# Reshaping a helical minibinder against a phasin domain

A tyrosine set among leucines, valines and alanines marks the helical site on this target, a phasin domain-containing protein from unclassified Gammaproteobacteria.

Target sequence: MANDITKQWDEISKTAIESMKELGSINTTVIEKLTEQQLAVLNTCMQASQKELDLAASEKNIRDPQSLLAAQAELVAEYNSRLMNIVQSTGGILMNCNNEITDWADKGISVAQKSATKASPITIKKTAKKKTKKK

The starting binder, two helices joined by a loop: DDYGSLLHFRFRFFHRIFFNAIKKYLKLVLKFLKNTRKIFKIAIKILELLGFEELLEEFEEQEEALEEMEEELEEEMEELEEEMAA

Here is the predicted structure of the unmutated complex.
Amino acid sequence: MANDITKQWDEISKTAIESMKELGSINTTVIEKLTEQQLAVLNTCMQASQKELDLAASEKNIRDPQSLLAAQAELVAEYNSRLMNIVQSTGGILMNCNNEITDWADKGISVAQKSATKASPITIKKTAKKKTKKK
Amino acid sequence: DDYGSLLHFRFRFFHRIFFNAIKKYLKLVLKFLKNTRKIFKIAIKILELLGFEELLEEFEEQEEALEEMEEELEEEMEELEEEMAA
Repeated sequence: MANDITKQWDEISKTAIESMKELGSINTTVIEKLTEQQLAVLNTCMQASQKELDLAASEKNIRDPQSLLAAQAELVAEYNSRLMNIVQSTGGILMNCNNEITDWADKGISVAQKSATKASPITIKKTAKKKTKKK
Repeated sequence: DDYGSLLHFRFRFFHRIFFNAIKKYLKLVLKFLKNTRKIFKIAIKILELLGFEELLEEFEEQEEALEEMEEELEEEMEELEEEMAA
């Protein structure tokens, strides 16, 4: 009788630890991907700044205002497109992560409901909740 | 000549487009962080009810890390908006 209750809580604890590892992995993966996107934004802005400086340095050789406006328009269009691609890629990363977290939450709720059904005498641990963890 | 005035107009237009794209990026990540923290707070309440102290502590640490990231990005958004207003 006491061994069955202890084994039941051990199974719940093992399942909860596995669930936490899954959520932690999802979170770690999305942070890595977001860091890559943030670096891509930084690099794109640095490259655009360099190209703008190059254009400014070459203006002495381009005396036609129409040619200067065309060069500026091409620079703006190219680097704005690169930035918007990063925004779109970031949106996809976040959507996939949100789907993974939702699936994780649904599995966790389902497992908790099944565990509560198997634990015939359910005792709510209200007093155990009051402990504050120290650093 | 008047090329200096054209250059200033081109630079202001160029920076405005880039700042708008960066702002869109920050808004996406901030929305995600806020939603993810709501999920972690719900999970923390469930773990408190179940009494899983080690797992609860781990979730609280991750929720705190997400809070710090959100605060950092909110500061970056405020700085960006100040630069666009200037």

Every structure and outcome here is computed, so the effects on binding, however reasonable, remain unmeasured predictions. Each variant makes its swaps in the binder and is compared with the best design so far, called the working design.

## Glu53Asp/Leu55Gly

In the binder's second helix, Glu53 has no steady contact, while Leu55 rests on target Ala16 and Met20. What happens when both shrink?

The variant scores below the starting design, with no reliable pose. Glycine may cost both nonpolar packing and helix stability.

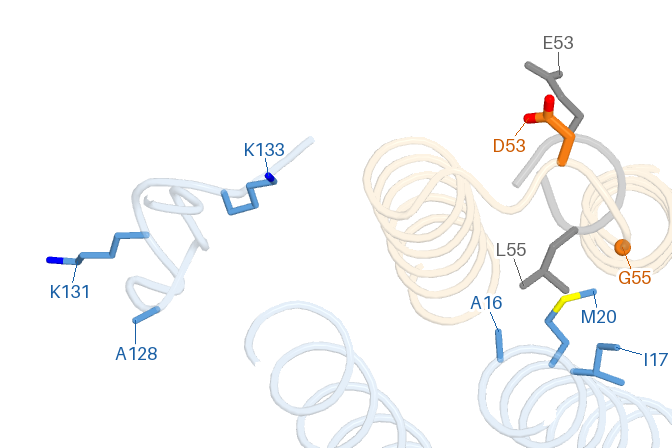
Leu55Gly and Glu53Asp with target Ala16, Ile17 and Met20, showing old side chains in gray, new ones in orange and target residues in blue. Here and below, any dashes link polar atoms that lie close in one sampled model; only those that persist from model to model count as bonds in the text.

## His15Phe/Phe18Ile

In the first helix, His15 has no regular partner, and Phe18 meets target Ala48, Tyr79 and Leu83. How does moving the phenyl ring fare?

The modelled interface improves, and this becomes the working design. Phe15 reaches target Ser49, while Ile18 keeps Tyr79 and Leu83. The pair probably extends the packing while keeping position 18 nonpolar.

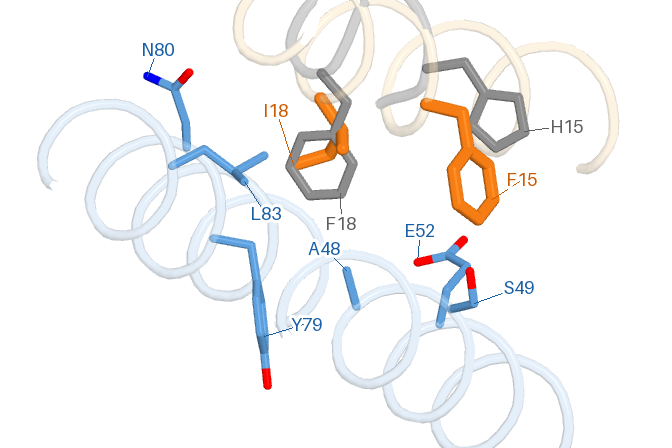
Phe18Ile and His15Phe with target Ala48, Ser49, Tyr79 and Leu83.

## Phe32Val/Phe40Tyr

Phe32 sits against target Val30, Leu34, Leu94 and Cys97, and Phe40 against Leu23 and Asn27. What follows from shrinking one and giving the other a hydroxyl?

The calculation strongly disfavors it. Tyr40 adds a hydrogen bond to target Asn27, but Val32 loses Val30 and Cys97, suggesting an underfilled hydrophobic patch.

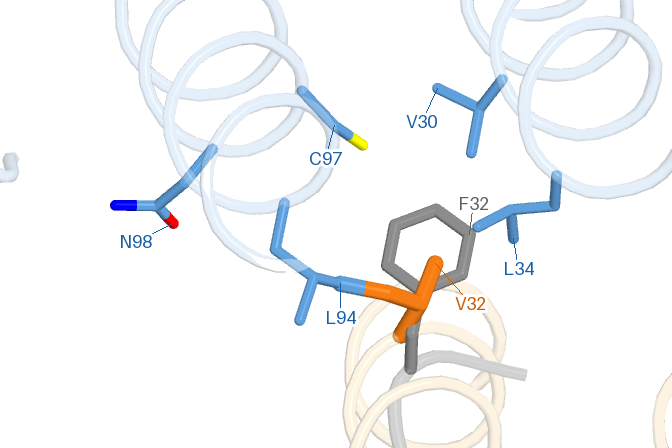
Phe32Val with target Val30, Leu34, Leu94 and Cys97.

## Phe32Val/Leu66Asp

What if the same swap at Phe32 comes with aspartate for Leu66, which touches target Asn27 and Ile31 from the second helix?

This scores below the working design. Val32 sheds the same partners, and Asp66 hydrogen-bonds to target Asn27 while placing a charge beside Ile31, probably a poor match.

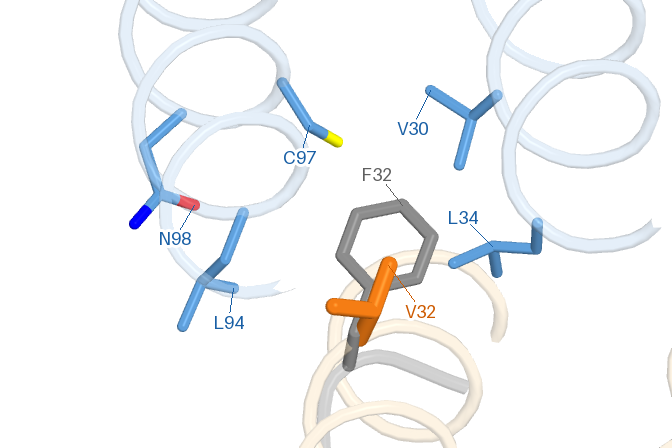
Phe32Val with target Val30, Leu34, Leu94 and Cys97.

## Ala21Ile/Gln62Glu

Ala21 touches target Leu83, and Gln62, in the second helix, hydrogen-bonds to Asn27. What do added bulk and charge bring?

The modelled interface deteriorates sharply. Ile21 adds target Asn80 and Met84, but binder Ile18 leaves Tyr79, possibly through crowding. Glu62, whose carboxylate cannot donate a hydrogen bond, loses the link to Asn27.

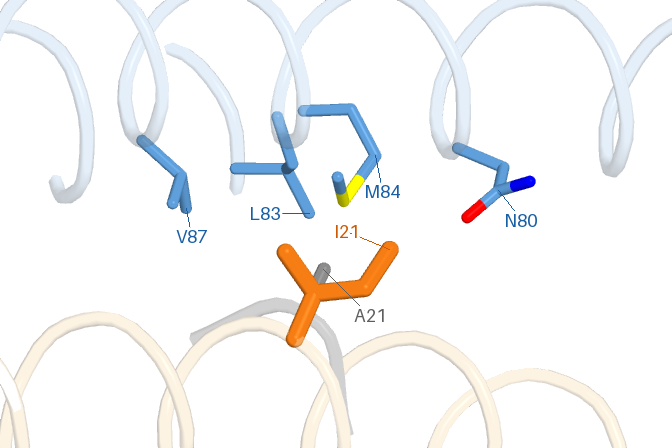
Ala21Ile with target Asn80, Leu83, Met84 and Val87.

## Phe32Arg/Ile39Ala

Phe32 covers its patch around target Leu94, and Ile39 meets Leu23 and Ile101. How do arginine and alanine compare?

They score far below the working design, and no dependable pose emerges. A charge among nonpolar groups, together with lost bulk nearby, plausibly disrupts docking.

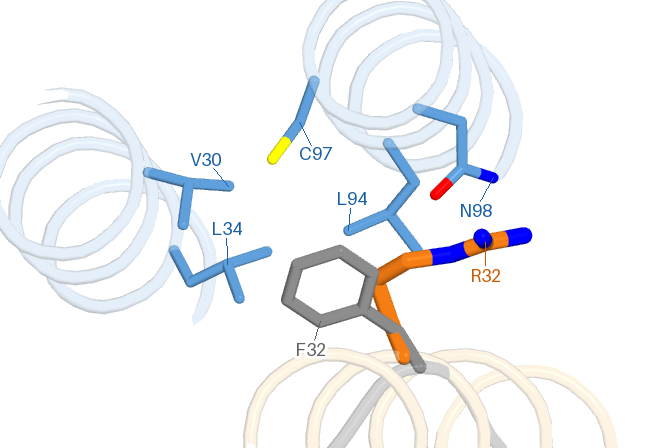
Phe32Arg in an overlay with target Val30, Leu34, Leu94 and Cys97.

## Ile39Leu/Ala43Gly

Ile39 bridges target Leu23 and Ile101, and Ala43 touches Met20. How are an isomer and a missing methyl received?

The pair is disfavored by the calculation. Leu39 keeps only target Ile101 and Gly43 has no steady contact, so thinner packing is a likely cause.

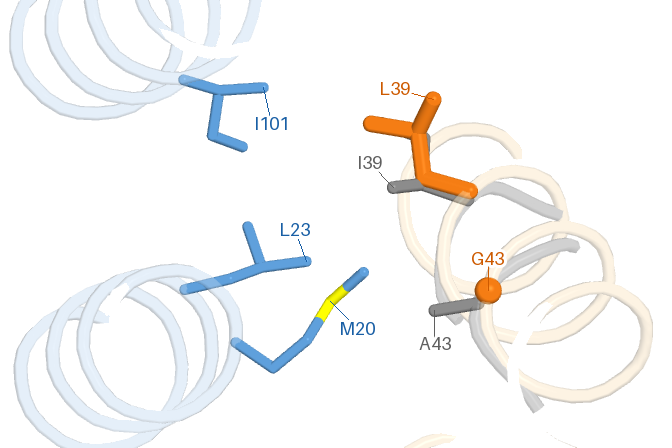
Ile39Leu and Ala43Gly with target Met20, Leu23 and Ile101.

## Ala43Ser/Glu76Gln

Ala43 lies on target Met20, while Glu76, in the second helix, only grazes Gln38. What do serine and glutamine do here?

The modelled interface deteriorates. Contacts are essentially unchanged and do not explain why.

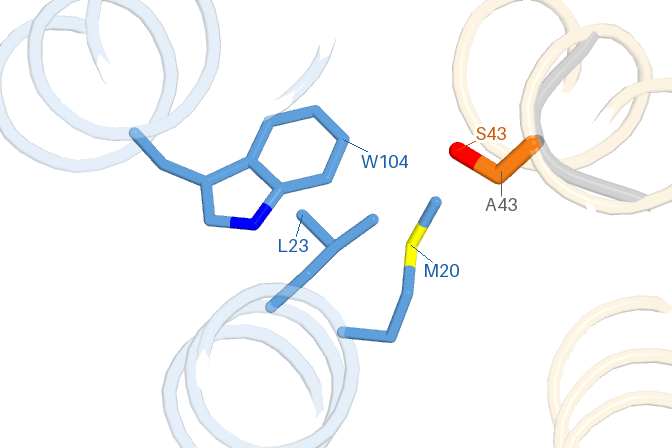
Ala43Ser in an overlay with target Met20, Leu23 and Trp104.

## Phe11Tyr/Ile46Arg

Phe11 contacts target Glu52 and Ala56, and Ile46 brushes Met20. How do more polar replacements fare?

They score below the working design. Tyr11 retains only target Glu52 and Arg46 finds no regular partner, so the added polar groups seem to earn nothing.

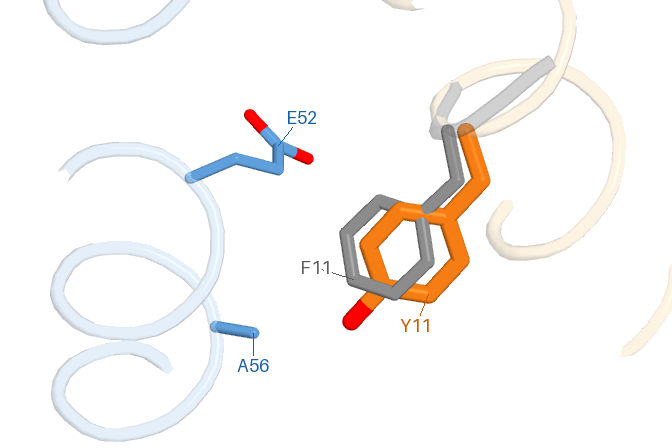
Phe11Tyr with target Glu52 and Ala56.

## Phe11Ser/Phe52Leu

Phe11 lies against target Glu52 and Ala56, while the binder's loop residue Phe52 touches Ser13 and Ile17. What does removing both rings do?

The calculation favors it, making this the working design. Ser11 hydrogen-bonds to target Glu52, Leu52 keeps Ile17, and binder Leu28 gains Thr90 and Leu94. A small hydroxyl may suit the acidic neighbor, though neither swap is tested alone.

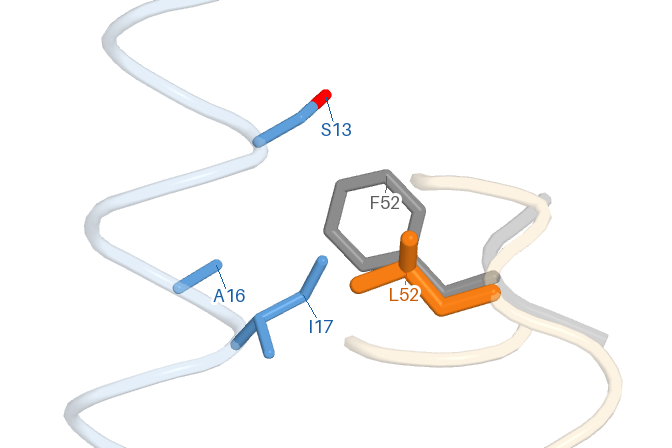
Phe52Leu with target Ser13, Ala16 and Ile17.

## Leu7His/Thr36Gln

Leu7 leans on target Glu59, and Thr36 scarcely reaches Asn27. What changes with histidine and glutamine?

The variant scores above the working design and replaces it. His7 hydrogen-bonds to target Glu59 and touches Ala56, while the longer Gln36 bonds to Asn27. Both appear to give polar target groups a matching partner.

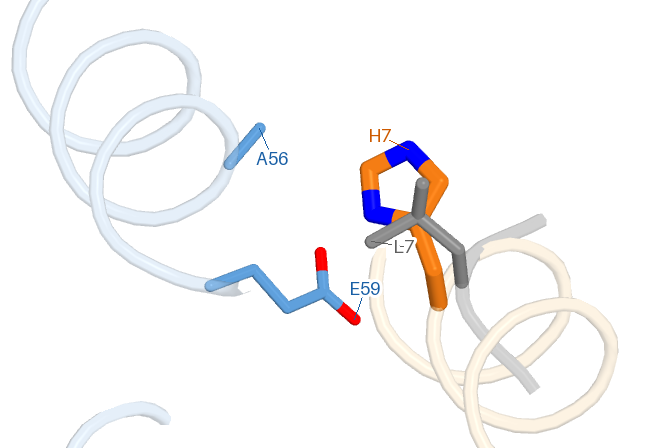
Leu7His with target Ala56 and Glu59.

## Phe32Met/Gln62Ile

Phe32 covers the target's Leu94 patch, and Gln62 hydrogen-bonds to Asn27. How do two nonpolar substitutes perform?

They are heavily disfavored, and the pose becomes uncertain. Methionine lacks the ring's flat shape and isoleucine's side chain cannot hydrogen-bond, so either could be responsible.

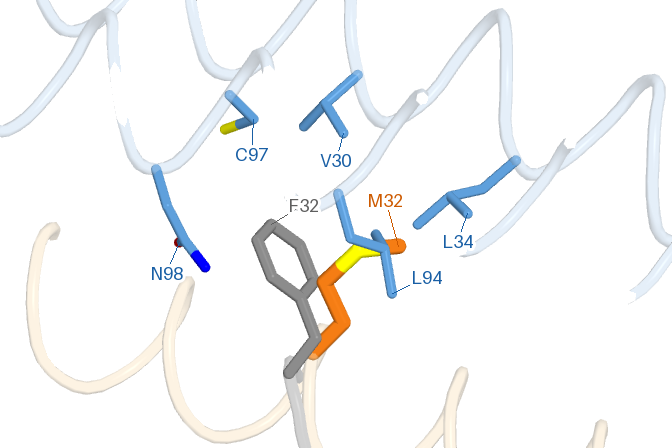
Phe32Met in an overlay with target Val30, Leu34, Leu94 and Cys97.

## Phe13Met/Glu72Leu

Phe13 has no steady contact in this model, and Glu72, in the second helix, hydrogen-bonds to target Gln38. What is the effect of replacing them?

The variant scores about level, and the working design stays. Neither new residue holds a contact, suggesting that Glu72's bond contributes little.

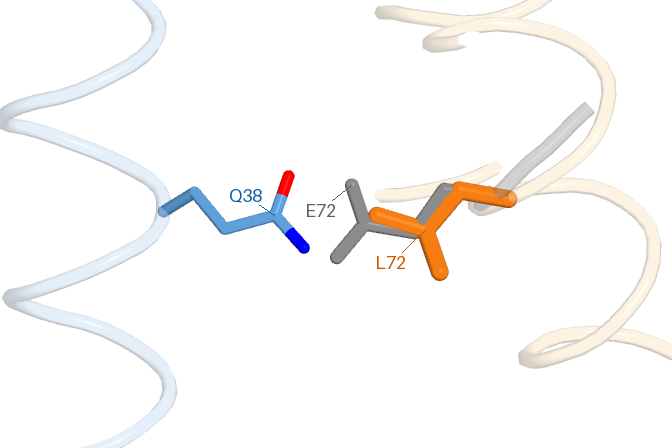
Glu72Leu with target Gln38.

## Arg10Ile/Phe32Val

Arg10 forms salt bridges with target Glu52 and Glu59, hydrogen-bonds to Gln72, and touches Leu55 and Leu68. What if it becomes isoleucine while Phe32, on the Leu94 patch, becomes valine?

The modelled interface deteriorates greatly. Ile10 meets target Leu69 and Gln72 without the polar bonds, and Val32 again loses Val30 and Cys97. This pair cannot separate the two costs.

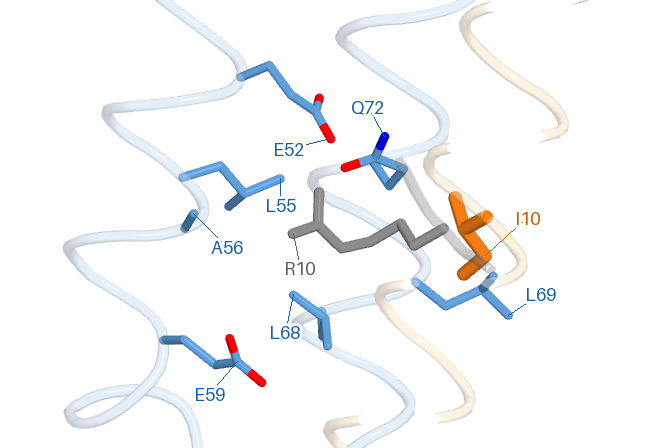
Arg10Ile with target Glu52, Glu59, Leu69 and Gln72.

## Arg10Leu/Leu66Met

Arg10 holds its salt bridges to target Glu52 and Glu59, and Leu66 touches Ile31. How do leucine and methionine compare?

They are favored by the calculation and enter the working design. Leu10 nestles against target Leu68, Leu69 and Gln72, Met66 spans Asn27 and Ile31, and binder Tyr3 shifts to bond with Ala56's backbone. The salt bridges seem dispensable, which casts more suspicion on Val32 in the previous variant.

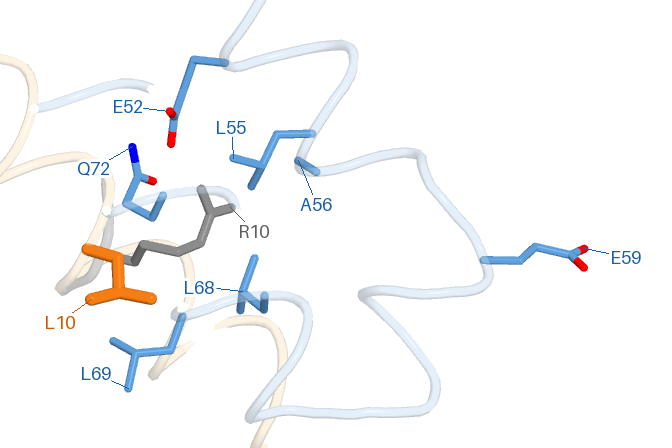
Arg10Leu with target Glu52, Glu59, Leu68, Leu69 and Gln72.

## Ile17Val/Phe32Ser

Ile17 contacts target Val76 and Asn80, and Phe32 still covers the Leu94 patch. What comes of trimming both?

The result scores below the working design. Val17 keeps its partners, but Ser32 retains only target Leu94, and binder Gln62 loses its bonds to Gly24 and Thr28. The missing ring is the likelier cause.

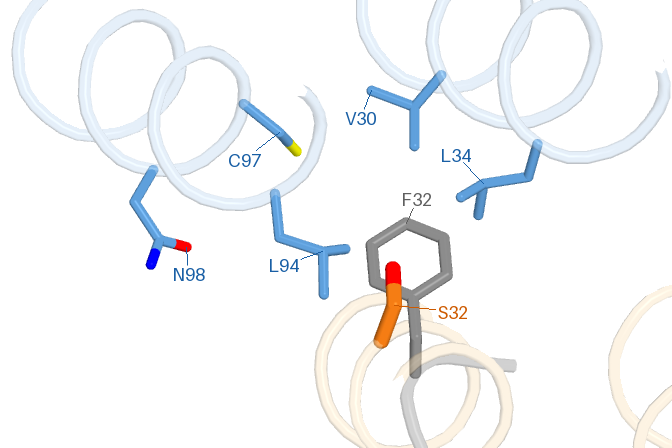
Phe32Ser with target Val30, Leu34, Leu94 and Cys97.

## Tyr3Phe/Tyr25Gln

Tyr3 bonds to target Ala56's backbone and touches Asn61, Ile62 and Leu68. Tyr25 bonds to Gln38's backbone and touches Gln37, Val41 and Thr90. What happens without these tyrosines?

The modelled interface holds roughly steady, and the swaps are not kept. Phe3 moves toward target Pro65, while Gln25 hydrogen-bonds to Gln38 and Thr90. New contacts apparently offset the old.

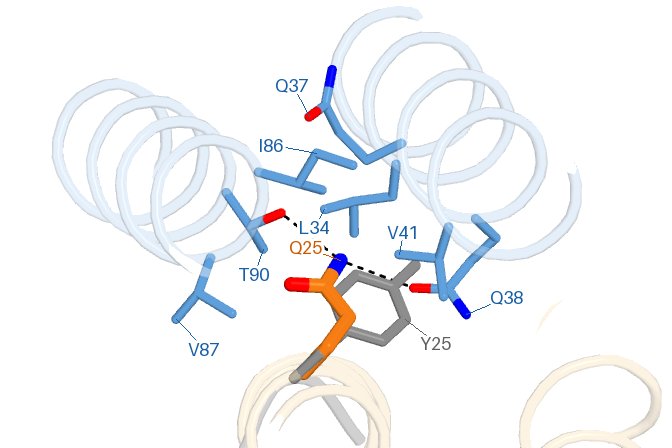
Tyr25Gln with target Gln37, Gln38, Val41 and Thr90.

## Phe15Lys/Gln62Ile

Phe15 rests on target Ser49 and Glu52, while Gln62 hydrogen-bonds to Asn27, Thr28 and Gly24's backbone. How do lysine and isoleucine fare?

The variant falls far below the working design. Lys15 finds no steady partner despite nearby target Glu52, and Ile62 merely skims Asn27. Lost packing and lost hydrogen bonds may both contribute.

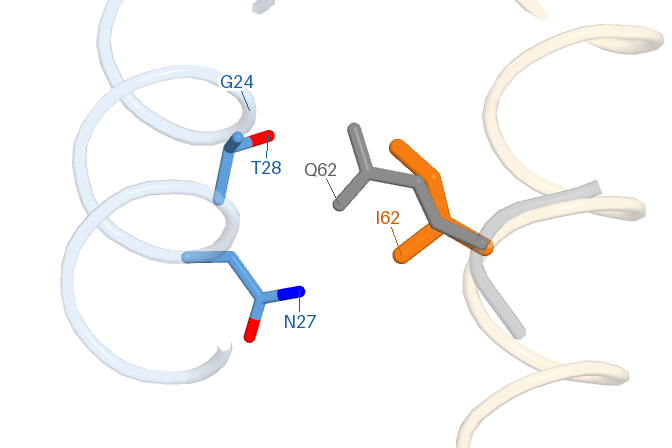
Gln62Ile with target Gly24, Asn27 and Thr28.

## Gln36Arg/Glu76Met

Gln36 hydrogen-bonds to target Asn27, and Glu76 grazes Gln38. What do arginine and methionine offer?

The calculation disfavors them. Arg36 touches target Asn27 without the bond, a plausible cost, while Met76 only brushes Gln38 and Leu42.

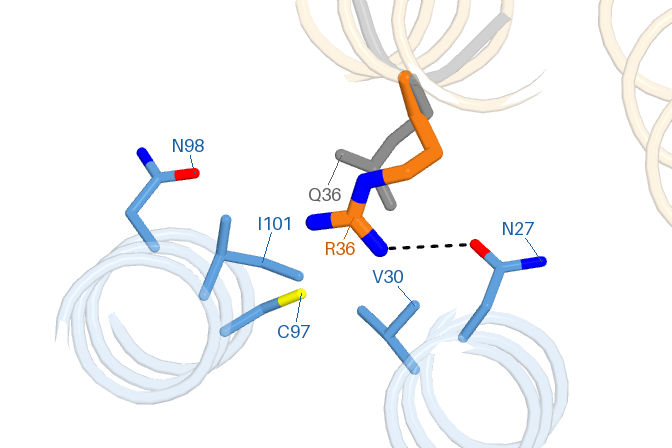
Gln36Arg with target Asn27, Val30, Cys97, Asn98 and Ile101.

## What the target wants

The best design carries Leu7His/Arg10Leu/Phe11Ser/His15Phe/Phe18Ile/Thr36Gln/Phe52Leu/Leu66Met. It scores far above the start, with a confidently predicted interface.

Its sequence: DDYGSLHHFLSRFFFRIIFNAIKKYLKLVLKFLKNQRKIFKIAIKILELLGLEELLEEFEEQEEAMEEMEEELEEEMEELEEEMAA

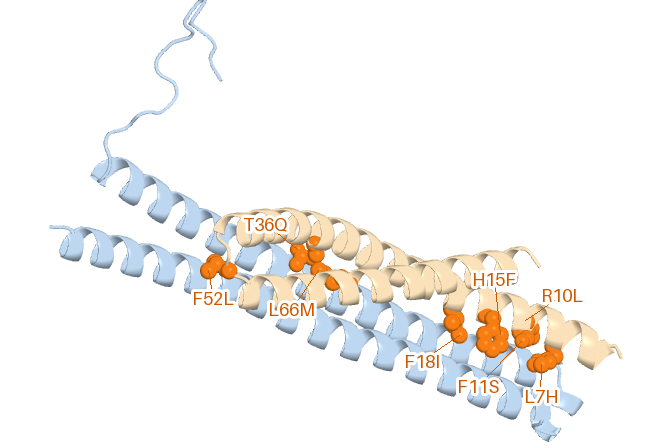
The whole final complex, with the target pale blue, the binder pale orange and side chains that differ from the start as orange spheres.

The predictions favor a long nonpolar face on the binder's first helix: Leu10 against target Leu68 and Leu69, Phe14 and Ile18 around Tyr79, Phe15 by Ser49, and Phe32 over Val30, Leu34, Leu94 and Cys97. Binder Leu52, Leu55, Phe59 and Met66 cover the target's stretch from Ile17 to Ile31.

Neutral polar side chains are favored at specific places: binder Gln36 and Gln62 at target Asn27, and His7 and Ser11 near Glu52, which His7 bonds to in the final model. Binder positions 3, 13, 25 and 72 appear more tolerant.

Above all, the predictions argue against replacing binder Phe32 or Gln62, since every variant that does so scores lower, although always with a second swap. They also discourage glycine at helical contacts, added bulk at position 21 and new charges beside the target's nonpolar patches.